The target was a bacterial carrier domain-containing protein with the sequence: MRWATLTSRSGDGSLTAIRLEPEAIAKALATFINATIMARGHPVQPDDDLELAGLDSMALLKILLFIEAEYGFWMPDEDLVEGNIRTARALARYVSGRRSEP

The starting binder was a nanobody (VHH) with the sequence: EVQLVESGGGLVQPGGSLRLSCAASGVTFFVLGMGWFRQAPGKGREFVATHERGFFGLRTNYADSVKGRFTISRDNAGNSVYLQMNSLRAEDTAVYYCLFEGFSPRDVDETVEYWGQGTQVTVSS

A model of the two together, with the target as the first chain:
């Protein structure tokens, strides 16, 4: 019974921690963008400039809804700035940092 | 329910100033744009000024007839939009309408537009 009682009832805690790492979030974001927004276009990589890749404000809204569904919070309007949303990696750093705050 | 309430209109002398306000309530959609249009007697509705959201940038546009004289702005929460009108002229006389455009909370692929009831601006000596 030593480690079984330390495991989360809703899932494996180590899988939850991996899901919240910046690289895992960046991959999830890129996968979502490529499947839902860029379905017939050129796929984006985590460091690609999303505006230059052709994403618009509809795409931004879809990304924000994905983040809310997957990570449990709505990005405040004041945080919708270039440094946070320019790339999937930037978004991932923001999301990871938001979920890691004490 | 979304409601837009304009205020700040009135009678002013040429060269004077007015500040229009548009307060939005019940906004539950993602706002794509907000702005001002006007309609003079016997004319169609014409564009005045807008703030529009791109992916991560805010774009501001003005009609040529108002550039340098009018300034659009909004509060930090984005629930209100303003039009500062300076150096007013007789040809600025019109009913001014605010507009909010965004994506529906029920269907992110559907856009919605909301218009205010209008506020009268009269520039006369």
């Amino acid at each position: 019974m030593r480690w079984a009682t330390l495991t989360s009832r809703s899932g494996d805690g180590s899988l939850t921690a991996i899901r919240l790492e910046p690289e895992a979030i960046a991959k999830a974001l890129a996968t979502f963008i490529n499947a839902t927004i860029m379905a017939r276009g050129h796929p984006v990589q985590p460091d690609d400039d999303l505006e230059l890749a052709g994403l618009d404000s509809m795409a931004l809204l879809k990304i924000l809804l994905f983040i809310e569904a997957e990570y449990g919070f709505w990005m405040p309007d004041e945080d919708l700035v270039e440094g946070n949303i320019r790339t999937a990696r930037a978004l991932a750093r923001y999301v990871s940092g938001r979920r890691s705050e004490p | 329910e979304v409601q837009l309430v304009e205020s700040g209109g009135g009678l002013v002398q040429p060269g004077g100033s007015l500040r229009l306000s548009c307060a939005a309530s019940g906004v539950t959609f993602f706002v794509l744009g907000m702005g001002w249009f006007r309609q003079a007697p016997g004319k169609g509705r014409e564009f005045v000024a807008t703030h529009e959201r791109g992916f991560f940038g805010l774009r501001t546009n003005y009609a040529d007839s108002v550039k340098g004289r009018f300034t659009i702005s909004r509060d930090n929460a984005g629930n209100s939009v303003y039009l500062q009108m300076n150096s007013l002229r007789a040809e600025d006389t019109a009913v001014y309408y605010c507009l909010f455009e965004g994506f529906s909370p029920r269907d992110v692929d559907e856009t919605v537009e909301y218009w205010g009831q209008g506020t009268q601006v009269t520039v006369s000596s």

The site comprised helical target residues L50, E51, S57–L61, I63–L65, D77, E78, E82, I85 and R86, together with loop residues D49, L55, D56, W74, L80 and V81. Both chains are numbered sequentially, without an antibody numbering scheme. All structures and effects described here were computed, and none was measured experimentally. Each replacement was made in the binder and compared with the current lead, initially the starting design, which could not be placed reliably on the target.

The first variant, F55->K, changed a CDR2 residue whose contacts could not yet be assigned. Swapping in lysine gave a weaker predicted binder. Its placement also remained uncertain, so no contact explained the result.

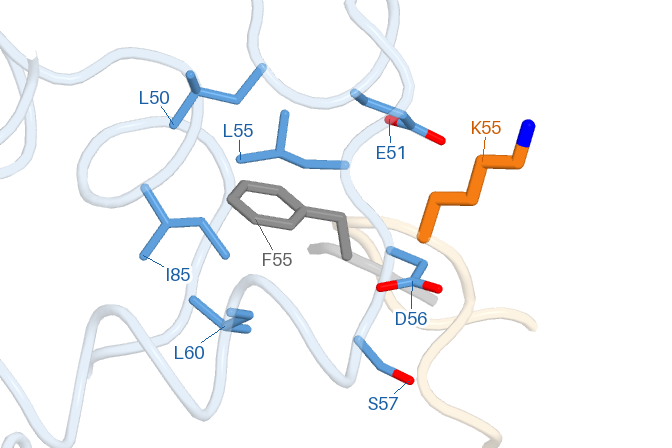
F55->K near target L50, E51, L55, L60 and I85, with the old side chain gray, the new one orange and target residues blue. In every panel, a dashed line is a polar contact in that particular model; a bond that most other predictions lack is treated as absent in the text.

R53->K exchanged one positive side chain for another at a CDR2 position likewise without assigned partners. Following this replacement, predicted binding was reduced. No reliable pose emerged, although the result suggested that charge alone could not substitute for arginine.

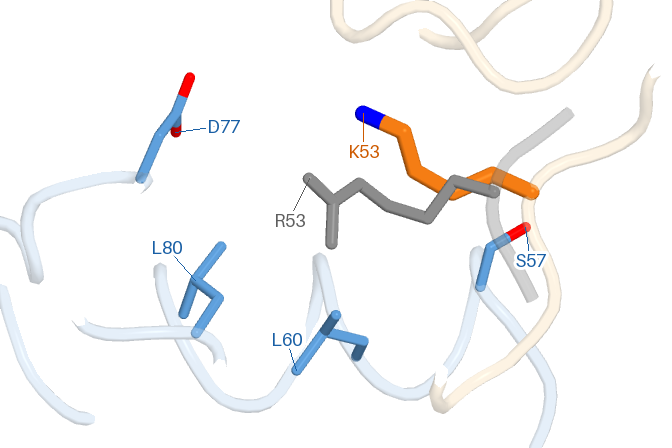
R53->K near target S57, L60, D77 and L80.

L32->I moved the branch point of a CDR1 side chain whose contacts were also unknown. For this variant, the predicted strength of binding grew, and it became the current lead. The complex now had a defined pose, with I32 against target S57. Branching nearer the backbone may have steadied the loop, since this contact alone seemed a modest explanation.

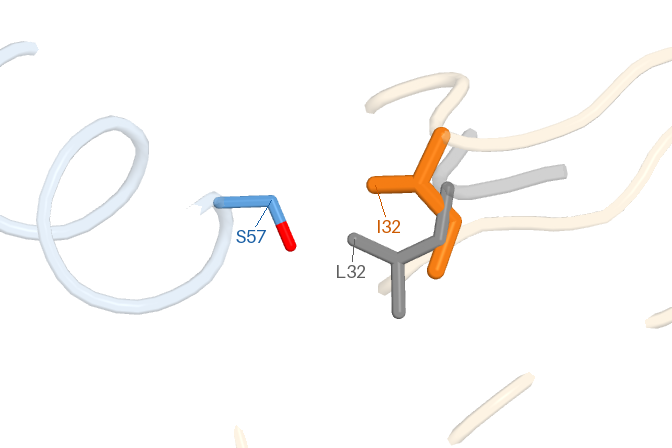
L32->I beside target S57.

F55->W enlarged a ring that, in the current lead, lay among target L50, E51, L55, D56, L60, I63 and I85. With tryptophan swapped in, the binder was predicted to be much weaker. The defined pose was lost, probably because this largely hydrophobic pocket could not accommodate a double ring.

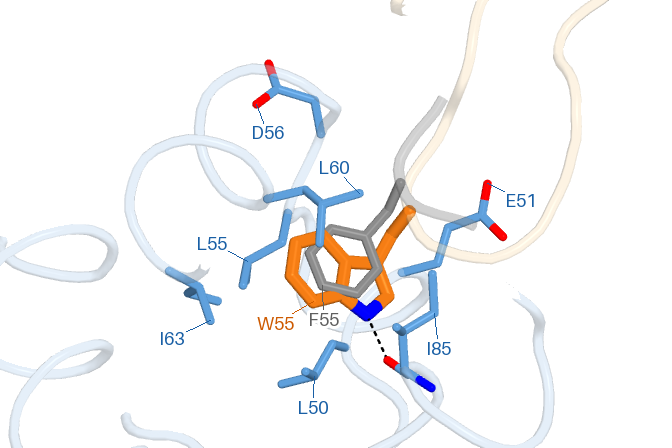
F55->W among target L50, L55, L60, I63 and I85.

F103->Y added a hydroxyl to a CDR3 ring resting on target S57, M58 and L61. Following the replacement, predicted binding was enhanced, and the variant became the current lead. Tyrosine kept that packing and formed a hydrogen bond to target S57, apparently gaining a polar partner without sacrificing nonpolar contact.

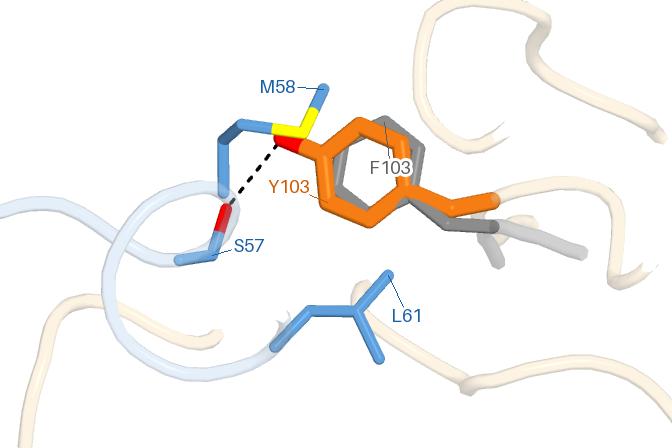
F103->Y beside target S57, M58 and L61.

F55->Y made the same chemical change to the CDR2 ring enclosed by target L50, E51, L55, L60, I63 and I85. For this variant, the predicted strength of binding persisted, and phenylalanine was retained. Tyrosine preserved the packing, touched target D56 and hydrogen-bonded to the backbone of target I85. That bond may only have repaid the cost of removing the hydroxyl from water.

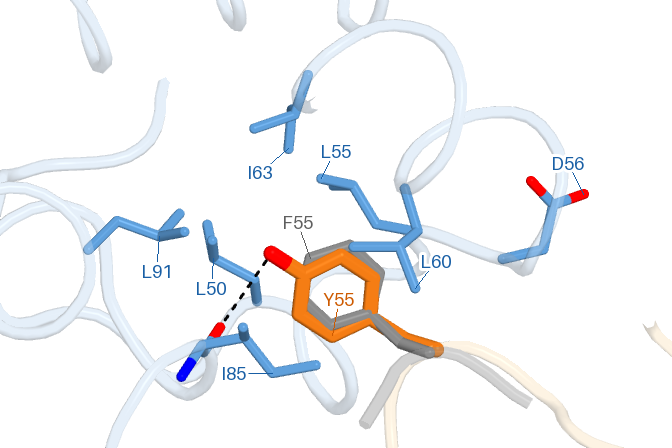
F55->Y among target L50, L55, D56, L60, I63 and I85.

F30->L replaced a CDR1 ring lying across target L60, L61 and L64. Swapping in leucine left predicted binding about the same, and the current lead stood. Leucine reached the same residues, suggesting that this patch needed hydrophobicity more than aromaticity. Elsewhere, binder R53 gained a hydrogen bond to the target L80 backbone and binder F56 engaged target D49 and E51, while binder V108 left target M58.

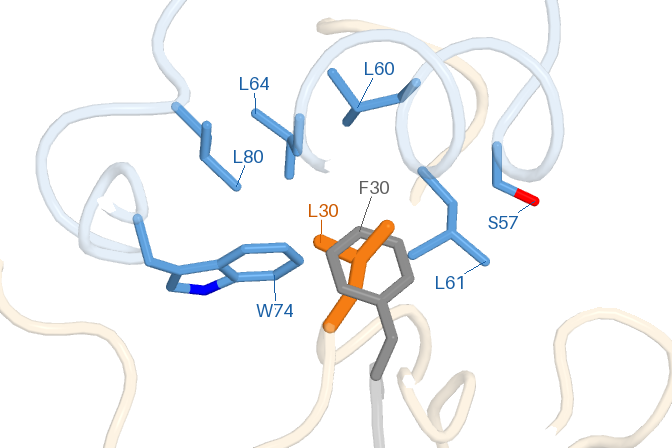
F30->L near target L60, L61, L64 and L80.

R53->A truncated an arginine that now formed a salt bridge with target D77 and leaned on target L80. Following truncation, predicted binding was sharply reduced. The variant had no dependable pose, plausibly because a methyl group could supply neither the charge nor the reach.

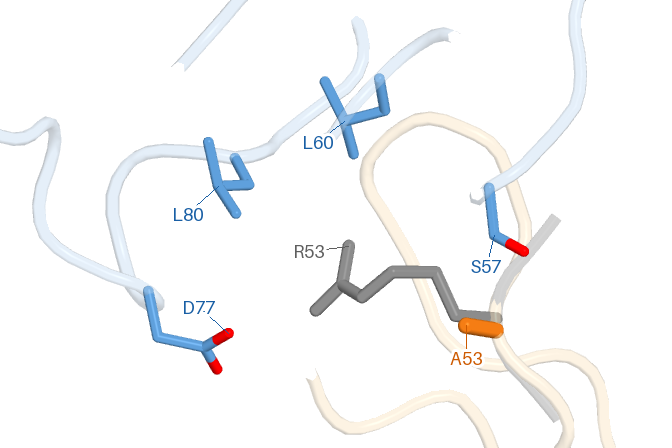
R53->A, laid onto the earlier design's pose, near target D77 and L80.

R53->L put a larger nonpolar residue in place of the same arginine, the partner of target D77 and L80. For this variant, the predicted strength of binding shrank greatly. The binder again could not be placed, implying that hydrophobic bulk was no substitute for a long, polar-tipped side chain.

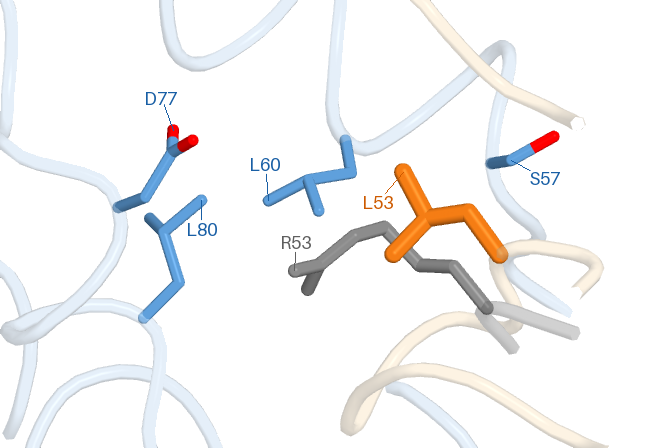
R53->L near target L60, D77 and L80.

R53->G removed the side chain that contacted target D77 and L80 altogether. Swapping in glycine produced a far weaker predicted binder, with no settled pose. Together with the lysine, alanine and leucine variants, this suggested a need for arginine's particular combination of length, charge and hydrogen-bonding geometry.

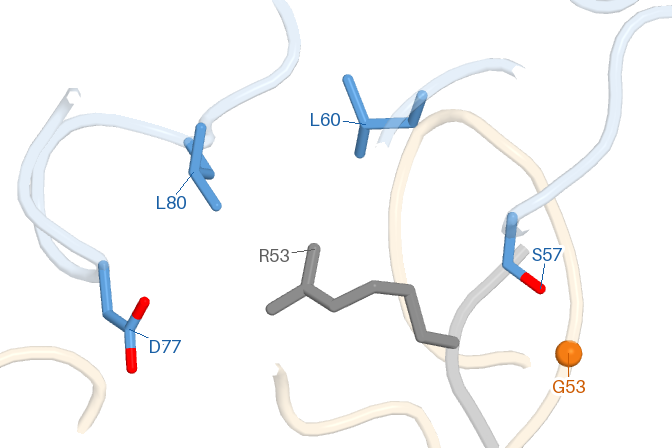
R53->G near target D77 and L80.

F55->L placed a smaller aliphatic residue where the ring met target L50, E51, L55, L60, I63 and I85. Following this replacement, predicted binding was essentially unaltered, and it was not carried forward. Leucine lost contact with target I63, but binder R53 and F56 reached target L60 and V81, respectively, and binder G57 formed a backbone hydrogen bond with target L80. These adjustments may have offset the smaller side chain.

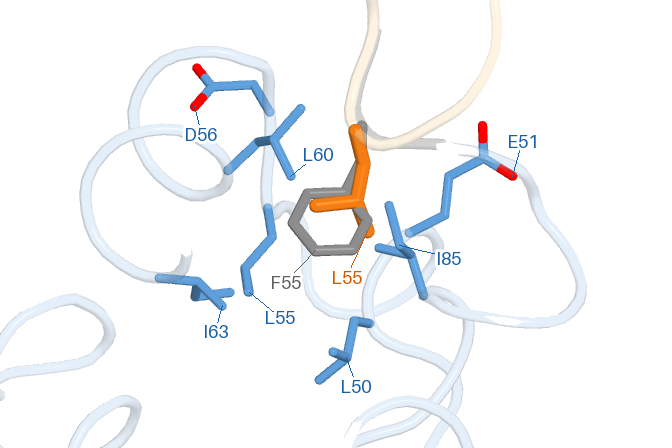
F55->L among target L50, L55, L60, I63 and I85.

G54->S added a side chain to a CDR2 glycine that only grazed target D56 and S57. For this variant, the predicted strength of binding grew, making it the current lead. Serine hydrogen-bonded to target E51, and its backbone paired with that of target S57. Binder I32 regained contact with target S57, binder F55 touched target D56, and binder R53 traded its salt bridge for a hydrogen bond to the target L80 backbone. Serine probably anchored a flexible turn, and the salt bridge itself appeared dispensable.

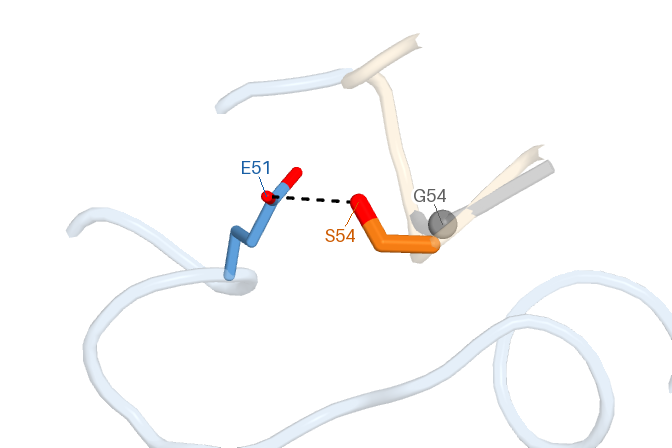
G54->S beside target E51.

F30->Y added a hydroxyl to the ring then covering target L60, L61, L64 and L80. With tyrosine swapped in, the binder was predicted to be far weaker. The ring kept only target L61 and shifted toward target W74. Binder I32 lost its packing, and binder R53 and S54 lost their hydrogen bonds to target L80 and E51, despite new salt bridges from binder R59 and D109 to target E51 and K62. The leucine patch probably disfavored the hydroxyl, displacing the surrounding interface.

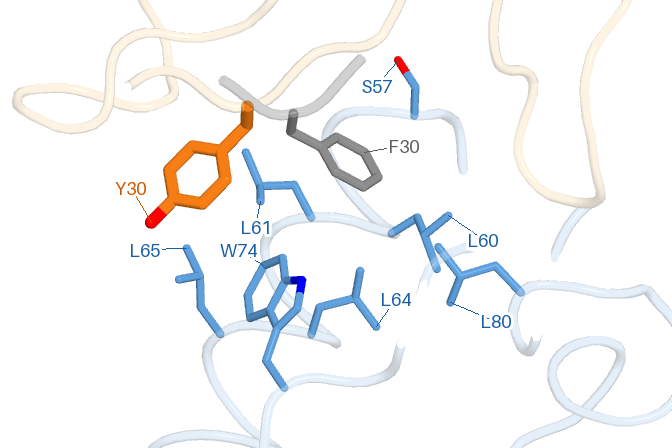
F30->Y near target L60, L61, L64, W74 and L80.

P105->L changed a CDR3 proline with no persistent target contact. Following the replacement, predicted binding was enhanced, and the variant became the current lead. Leucine merely brushed target L61 and W74, which hardly explained the gain. Releasing proline's backbone constraint may have contributed.

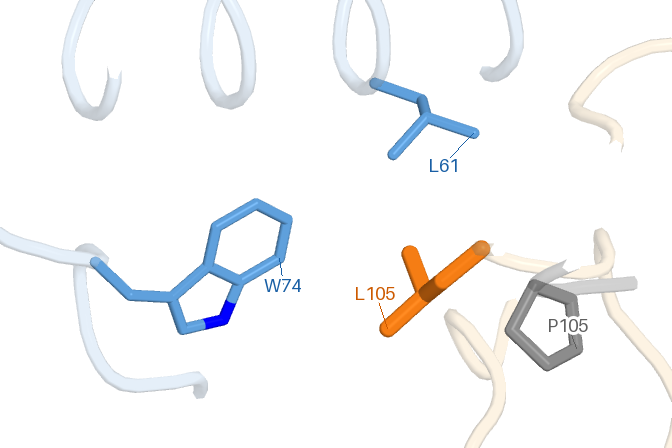
P105->L near target L61 and W74.

V112->Y enlarged another CDR3 residue that made no lasting contact. For this variant, the predicted strength of binding persisted, and valine was kept. Tyrosine found no partner either, presumably because the position lay too far from the target.

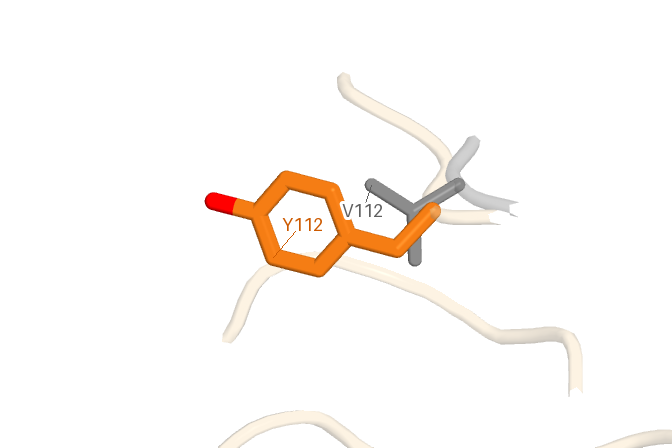
V112->Y, with no target residue close enough to be drawn.

T28->R introduced a long, charged side chain at a CDR1 position without a regular target partner. Swapping in arginine left predicted binding much as before, so the current lead remained. Arginine only skimmed target W74, while binder V108 lost contact with target M58; both changes were probably too peripheral to matter.

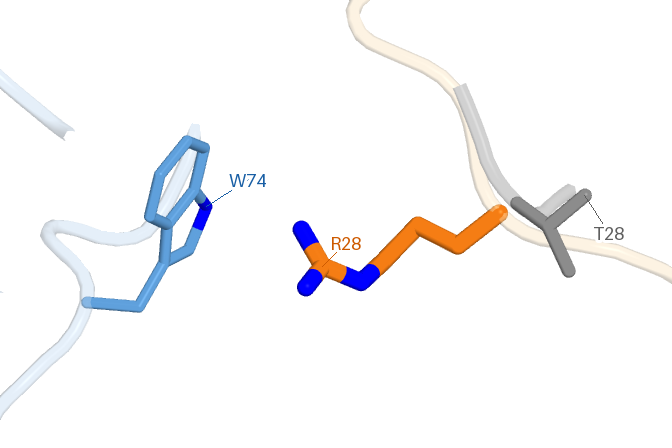
T28->R near target W74.

E113->D shortened an acidic CDR3 residue that did not consistently touch the target. Following this replacement, predicted binding was about the same, and glutamate was retained. Aspartate also stayed clear of the target. The salt bridge between binder R53 and target D77 reappeared, again suggesting that it was not decisive by itself.

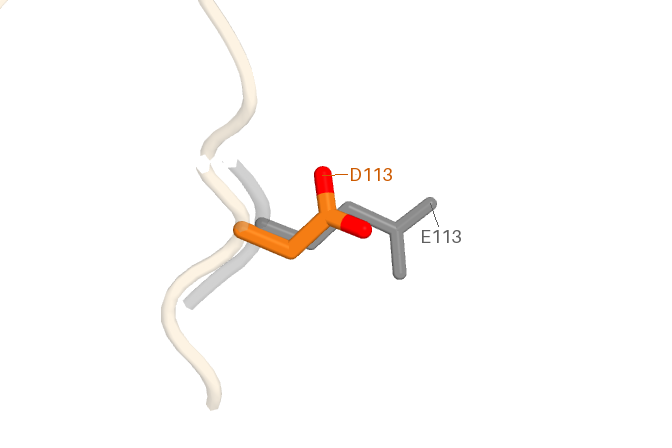
E113->D, with no target residue close enough to be drawn.

G57->S changed a CDR2 glycine whose backbone hydrogen-bonded to target E51. For this variant, the predicted strength of binding grew, and it became the current lead. Serine kept that bond and added another through its hydroxyl. The binder F55 backbone also bonded to target E51, while binder R53 regained its salt bridge with target D77 and its packing on target L80. The hydroxyl probably helped organize the loop around the glutamate.

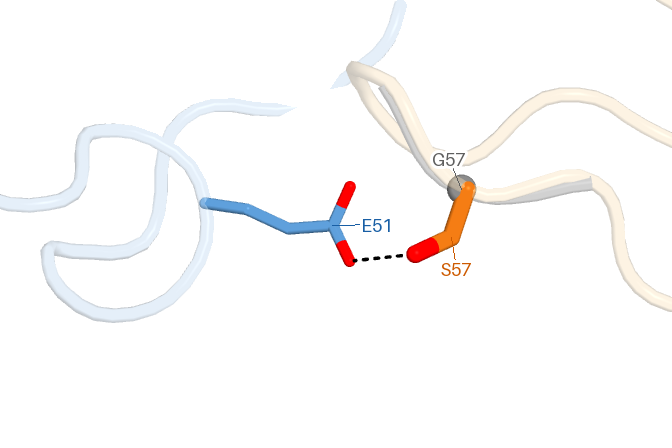
G57->S beside target E51.

The best design overall combined L32->I + F103->Y + G54->S + P105->L + G57->S. It had a confidently modelled interface and was predicted to bind far better than the starting design. Its sequence was: EVQLVESGGGLVQPGGSLRLSCAASGVTFFVIGMGWFRQAPGKGREFVATHERSFFSLRTNYADSVKGRFTISRDNAGNSVYLQMNSLRAEDTAVYYCLFEGYSLRDVDETVEYWGQGTQVTVSS

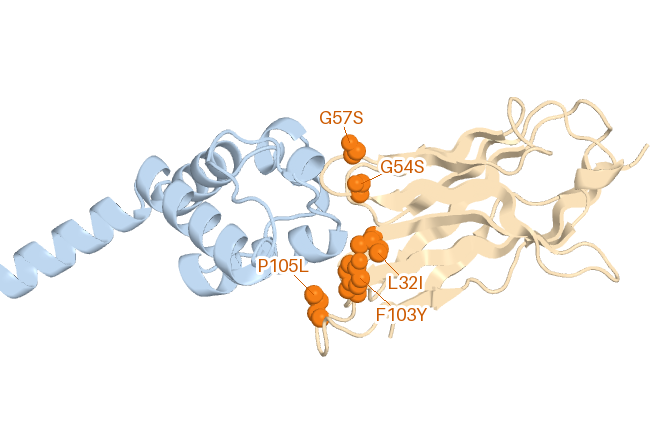
The final complex, with the target pale blue, the binder pale orange and side chains differing from the start shown as orange spheres.

Taken together, the predictions favored a hydrophobic center bordered by well-placed hydrogen bonds. Binder F55 filled the pocket formed by target L50, L55, L60, I63 and I85, where leucine and tyrosine were tolerated but tryptophan and lysine were not. Binder position 30 needed a nonpolar residue, phenylalanine or leucine, over target L60, L61 and L64, and tyrosine was to be avoided there. A hydroxyl was favored instead on binder Y103, which could bond to target S57 while covering target M58 and L61. Binder F56, against target E82, I85 and R86, and binder V108, against target L61, extended the packing, although neither was varied.

On the polar side, the predictions favored arginine over every alternative tried at binder position 53, facing target D77 and L80; binder framework residue R74 also paired with target D77. Serine was preferred to glycine at binder positions 54 and 57, in a loop that paired with the target S57 backbone and surrounded target E51 with hydrogen bonds. Isoleucine at binder position 32 and leucine at 105 were also favored, possibly through loop shape, whereas the replacements at 28, 112 and 113, at or beyond the rim of the site, offered no predicted benefit.